User: The target is a GIY-YIG nuclease family protein from Salmonella enterica: MGLINELVYIIFMVMNVRFARTTGEKTYFNYIILCGGIIKIGRTANVNARLSELSFRLGIGCTLYSLFSYPSRQIACIAEKKAHEILKPYQTLPFNLKFGGSSEFFNVEPSIALSALAFTGGDIIYQHY

The starting minibinder is: MRLRIARNRRELFENVLAVYRHGLRLSDRLGRERGASAREVRIVKRAAFQIFLSNYRRAFGNQ

Co-folded model of the target and the binder:
């Protein structure tokens, strides 16, 4: 399944870039990223860059679990905040590291995080197989 | 592929479809390059189709 997910990620990134070019759409995403045994939920305009940054900061290979698209930055921000509120009981400090965004990690099943983020809307445009 | 901002709904649909067709060709190419089985390529192409449906909904959704 690792190969399938690698290929699907590449296909998604290529198709998404081309879609953005033909629509002129600005991209407002919320992500769920797997970081070892915990997950991060955040907002980004550039998923590939964010994934690389997290992997570097944590010293491990992080993987995109799912990605949601929103019609505006405000809507994406509201959805992100609501998901963090829902998941607050599972909040955890990643590897005892404090840094910008370290409060946005959760020790929870990814499917539960998916449900929490999906509750506030948005279009799911990428899902880990 | 020559993609620019679509000027009307017909051109937008044609471009979104062209993106999907490119995704299918890329799936075949990457599958060959990485030694993916026919089954694995079929799964990747199903994902490309779901991405197309999502793109279509994003482009034409609030009708």
């Amino acid at each position: 399944m690792g190969l399938i997910n690698e290929l699907v990620y590449i296909i998604f990134m290529v198709m998404n870039v081309r879609f953005a070019r033909t629509t002129g759409e600005k991209t407002y995403f919320n992500y769920i990223i797997l970081c070892g045994g915990i997950i991060k939920i955040g907002r980004t305009a550039n998923v590939n860059a964010r994934l690389s940054e997290l992997s570097f900061r944590l010293g491990i290979g992080c993987t995109l679990y799912s990605l949601f698209s929103y019609p505006s930055r405000q809507i994406a921000c509201i959805a992100e905040k609501k998901a963090h509120e829902i998941l607050k009981p599972y909040q955890t400090l990643p590897f005892n590291l404090k840094f910008g965004g370290s409060s946005e990690f959760f020790n929870v099943e990814p499917s539960i995080a998916l449900s929490a983020l999906a509750f506030t809307g948005g279009d799911i445009i990428y899902q880990h197989y | 592929m020559r993609l620019r901002i679509a000027r009307n709904r017909r051109e937008l649909f044609e471009n979104v479809l062209a993106v999907y067709r490119h995704g299918l060709r890329l799936s075949d190419r990457l599958g060959r390059e990485r030694g993916a089985s026919a089954r694995e390529v079929r799964i990747v192409k199903r994902a490309a189709f779901q991405i197309f449906l999502s793109n279509y909904r994003r482009a034409f959704g609030n009708q």

Where do they meet?

Model: Two binder helices cover the target's N-terminal helical stretch, including nonpolar Ile4, Leu7, Val8, Ile11, Phe12, Met15 and Phe19. The binder's opening loop runs past target Arg18, Thr22 and Gly24. Every structure and binding outcome here is a computed prediction, not a measurement.

User: What happens with binder mutations Arg4 to Glu, Ile43 to Val and Ala48 to Ser?

Model: Predicted binding is essentially unchanged, so the starting design remains the current lead. Position 4 bonds to target Thr22 through its backbone, which either side chain allows. Val43 still meets target Ile4 and Tyr129, and position 48 stays peripheral.

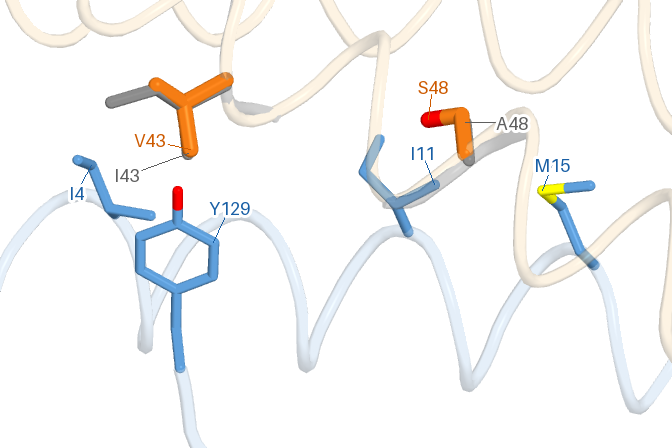
Ile43 to Val and Ala48 to Ser near target Ile4, Ile11, Met15 and Tyr129, with old side chains gray, new ones orange and target residues blue. Only one of the repeated predictions is pictured each time, with dashes for its possible hydrogen bonds; the text counts only contacts that most of the models share.

User: And Ile5 to Gln, Val19 to Thr and Leu30 to Lys?

Model: These are predicted to improve binding, and this variant becomes the current lead. In the loop, Gln5 adds a backbone hydrogen bond with target Arg21 and contact with Thr23. Thr19 keeps valine's packing and hydrogen-bonds to target Arg18, while Lys30 retains target Ile10 but loses Leu7. The added polar contacts may help, though no mutation is isolated.

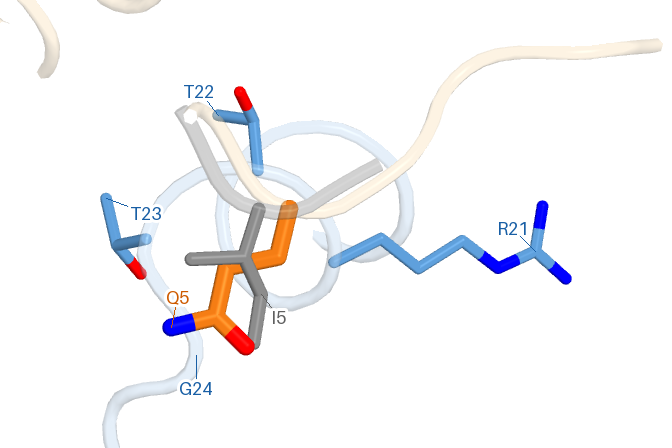
Ile5 to Gln beside target Arg21, Thr22, Thr23 and Gly24.

User: What about Leu26 to Lys with Lys30 to Arg?

Model: The pair is predicted to impair binding and is dropped. Leu26 lies against target Ile11 and Val14, whereas lysine only grazes the surface. Losing that nonpolar fit probably outweighs Arg30's new salt bridge with target Glu6.

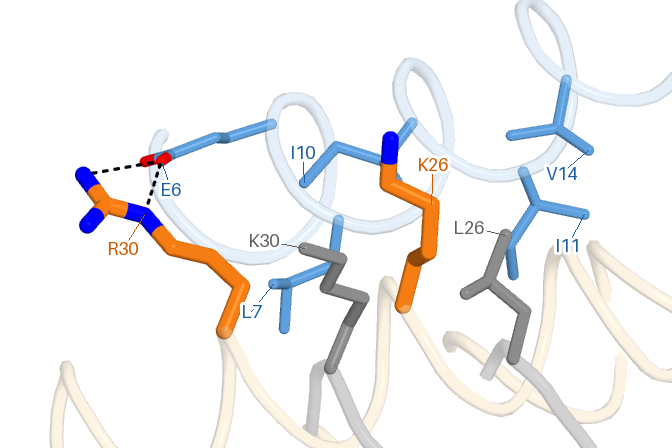
Leu26 to Lys and Lys30 to Arg near target Glu6, Ile10, Ile11 and Val14.

User: Arg4 to Gln and Thr19 to Asp?

Model: Modelled binding holds steady, and the current lead stays. Asp19 forms a salt bridge with target Arg18 but gives up Met15, perhaps an even trade. Position 4 contributes little contact either way.

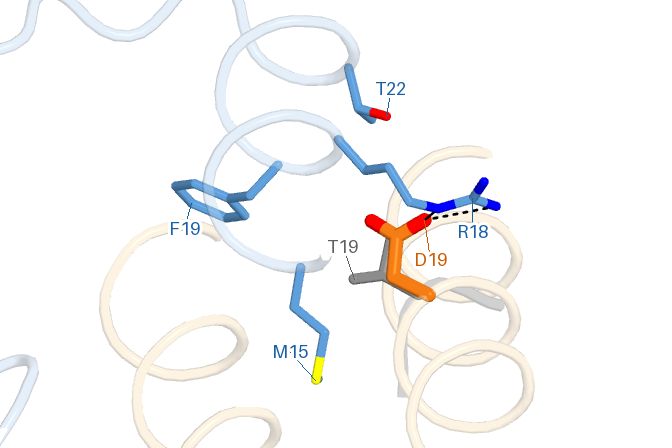
Thr19 to Asp near target Met15 and Arg18.

User: How do Arg4 to Val and Phe52 to Ala fare?

Model: They make no appreciable predicted difference and are not kept. Before and after, position 4 only brushes target Arg21 and Thr22, and position 52 skims Met15, so the aromatic ring seems dispensable.

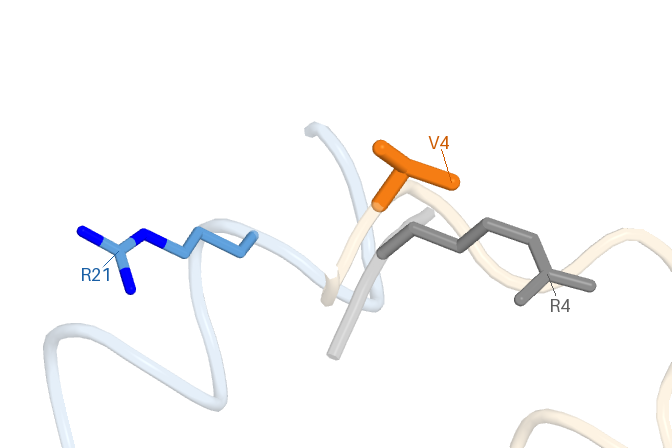
Arg4 to Val beside target Arg21.

User: Ala6 to Ile, Val44 to Phe and Arg58 to Asn?

Model: This variant is predicted to impair binding severely and is discarded. Ile6 loses the backbone hydrogen bond with target Thr22, and bulky Phe44 trades target Val8 for Ile4 and Ile11. Asn58 bonds to target Thr27 but abandons Phe19 and Ile125, which arginine's long chain covers. Any of these could contribute.

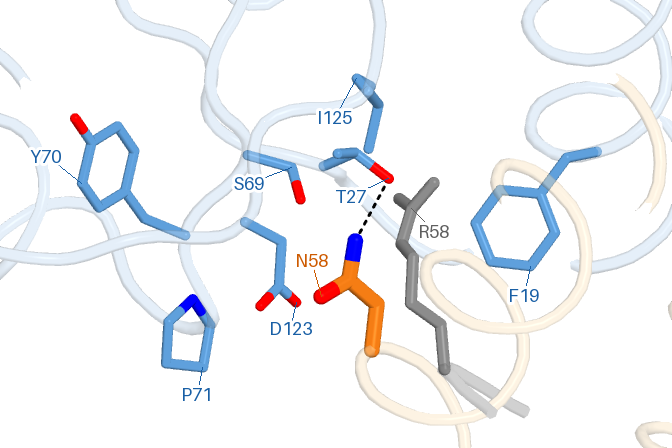
Arg58 to Asn among target Phe19, Thr27 and Ile125.

User: What do Ala6 to Pro and Tyr20 to Ser do?

Model: They are predicted to impair binding, so the current lead stands. Proline has no backbone NH and restricts the loop's shape, which may explain the lost bond to target Thr22. Position 20 hardly reaches target Met15 with either residue.

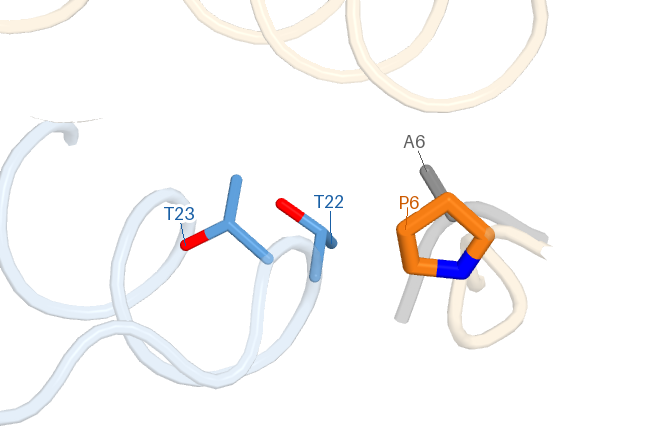
Ala6 to Pro beside target Thr22 and Thr23.

User: Ile43 to Gln with Ala48 to Trp?

Model: Computed binding stays about level, and neither is adopted. Trp48 reaches target Ile11 and Met15, which alanine scarcely contacts, while Gln43 keeps target Ile4 but loses Tyr129. Gain and loss may cancel.

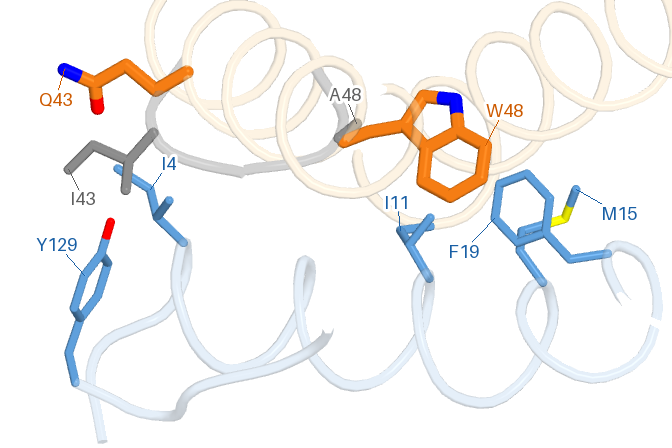
Ala48 to Trp and Ile43 to Gln near target Ile4, Ile11, Met15 and Tyr129.

User: Glu40 to Phe, Ile51 to Val and Asn55 to Trp?

Model: Together they are predicted to impair binding sharply and are dropped. In the current lead, these second-helix positions meet target Ile4, Phe12, Met15 and Phe19. The variant has no reliable modelled placement, so underfilling at 51 or crowding at 55 is only a guess.

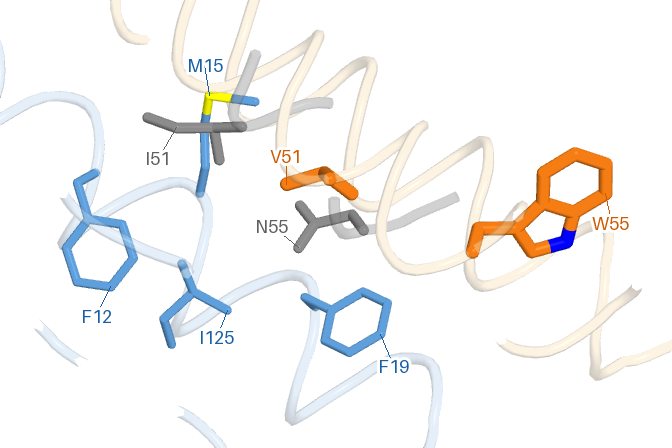
Asn55 to Trp and Ile51 to Val, overlaid on the earlier pose, near target Phe12, Met15 and Phe19.

User: How about Ala18 to Asp, His22 to Tyr and Asn55 to Val?

Model: Binding is predicted to be impaired, and the current lead remains. Asp18 makes no lasting contact, Tyr22 adds target Val14 to Arg18, and Val55 still meets target Phe19. The cost may lie elsewhere: binder Arg58 leaves target Phe19 and Ile125, and binder Thr19 loses its hydrogen bond.

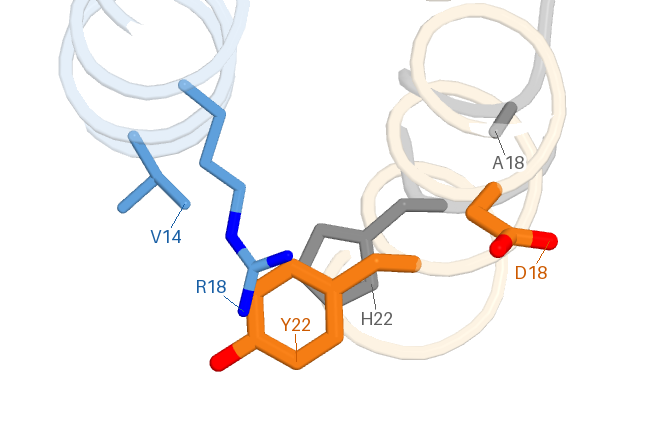
His22 to Tyr and Ala18 to Asp near target Val14 and Arg18.

User: Val16 to Ser, Tyr20 to Phe and Leu26 to Ser?

Model: These are predicted to impair binding greatly and are set aside. No dependable pose emerges, but small polar serines plausibly cannot replace Val16 against target Phe19 or Leu26 against target Ile11 and Val14.

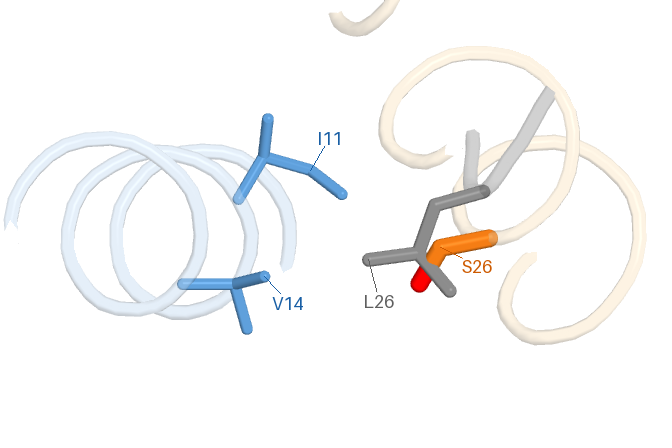
Leu26 to Ser near target Ile11 and Val14.

User: Gln5 to Ile, Val16 to Pro and Asn55 to Leu?

Model: The combination is predicted to impair binding markedly, so it is not retained. Leu55 keeps target Phe19, but Pro16 nearly loses it and may distort the first helix. Ile5 and binder Ala6 both lose their hold on target residues 21 to 24.

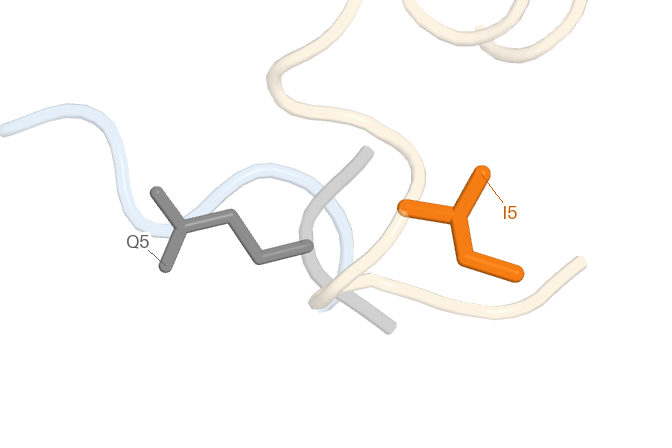
Gln5 to Ile, with the old binder overlaid on the new pose and no target residue near enough to draw.

User: What comes of Leu3 to Pro and Ile51 to Phe?

Model: They are predicted to improve binding, making this variant the current lead. Phe51 keeps isoleucine's contacts with target Phe12 and Met15 and extends to Val8 and Tyr126. Its ring probably fills this nonpolar patch better, though Pro3, which trades target Arg18 for Thr22, may share the credit.

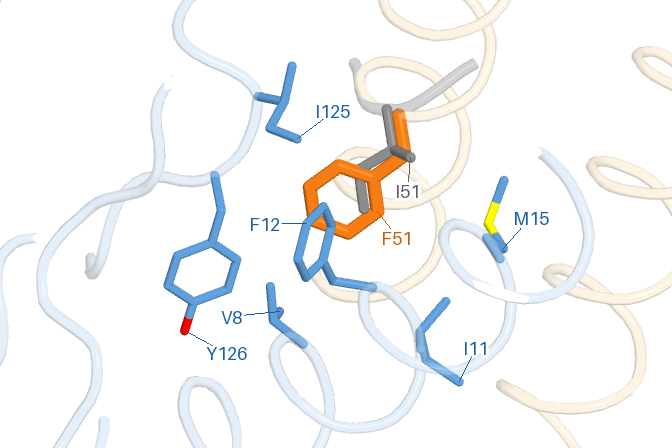
Ile51 to Phe among target Val8, Phe12, Met15 and Tyr126.

User: Thr19 to Val and Glu40 to Asp?

Model: The prediction barely moves, and the current lead is kept. Val19 matches threonine's shape against target Met15 and Arg18, and Asp40 still meets target Ile4. The hydroxyl at 19 therefore looks optional.

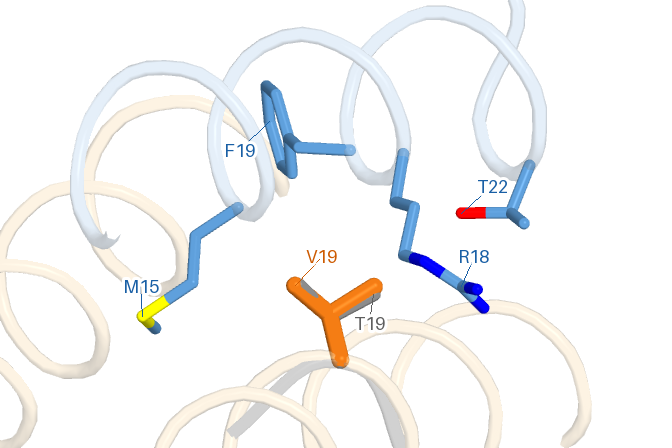
Thr19 to Val near target Met15 and Arg18.

User: Ala47 to Leu with Arg58 to Glu?

Model: This pair is predicted to impair binding heavily and is dropped. Glu58 reverses the charge and keeps target Phe19, but loses Ile125 and the hydrogen bond to Asn16. Leu47 still meets target Val8, although its bulk could also interfere.

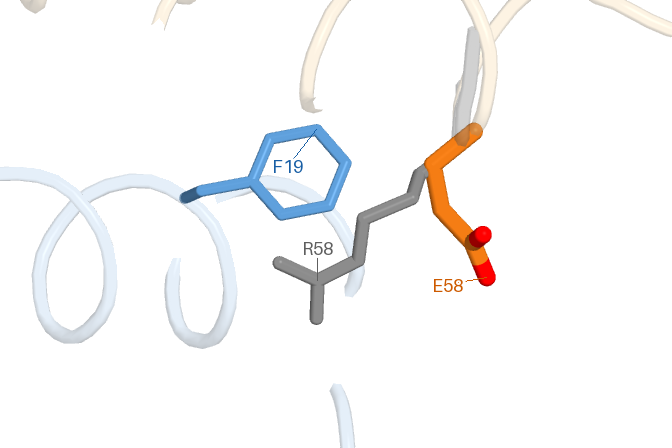
Arg58 to Glu near target Phe19, with the old binder overlaid on the new pose.

User: Arg4 to His and Phe51 to Trp?

Model: They are predicted to impair binding substantially, leaving the current lead in place. Trp51 gains target Phe19 and a hydrogen bond to Asn16, but loses Val8 and Tyr126. His4 makes no stable contact. Since position 4 tolerates other substitutions, an oversized ring at 51 is the likelier cause.

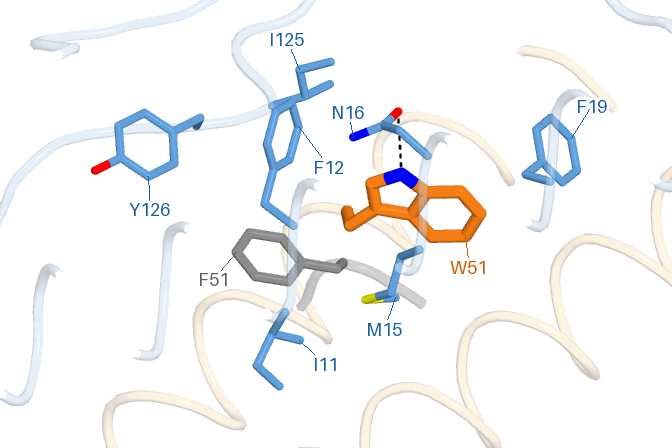
Phe51 to Trp among target Phe12, Met15, Asn16, Phe19 and Tyr126.

User: And Gln5 to Pro with Ala18 to Glu?

Model: Predicted binding is much the same, so neither carries forward. Pro5 gives up glutamine's contact with target Gly24, apparently at little cost, and position 18 remains at the fringe of target Arg18.

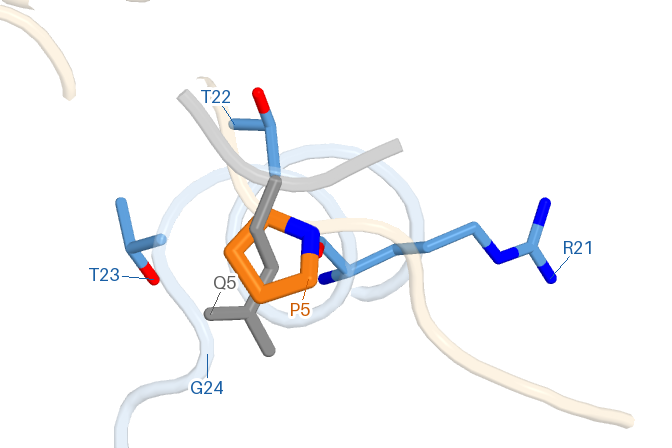
Gln5 to Pro near target Arg21, Thr22, Thr23 and Gly24.

User: Which design is best overall, and what does this target want?

Model: The best predicted binder carries Leu3 to Pro, Ile5 to Gln, Val19 to Thr, Leu30 to Lys and Ile51 to Phe: MRPRQARNRRELFENVLATYRHGLRLSDRKGRERGASAREVRIVKRAAFQFFLSNYRRAFGNQ

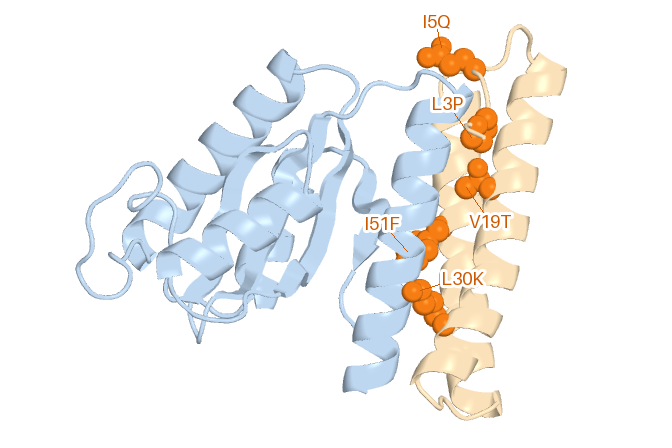
The whole final complex, with the target pale blue, the binder pale orange and side chains differing from the start as orange spheres.

The predictions favor well-sized nonpolar side chains along the target helix: binder Phe51 against target Val8, Phe12, Met15 and Tyr126, Leu26 against Ile11 and Val14, Val16 against Phe19, and compact Val44 and Ala47 against Val8. They also favor binder Arg58, whose long chain spans target Asn16, Phe19 and Ile125, and Ala6, whose backbone bonds to target Thr22. Binder positions 4, 19, 43, 48 and 52 appear more forgiving.

They disfavor polar residues at binder positions 16 and 26, proline at 6 or 16, tryptophan at 51, and replacing Arg58 or Asn55. These mutations all come in combinations, so their individual effects remain inferences.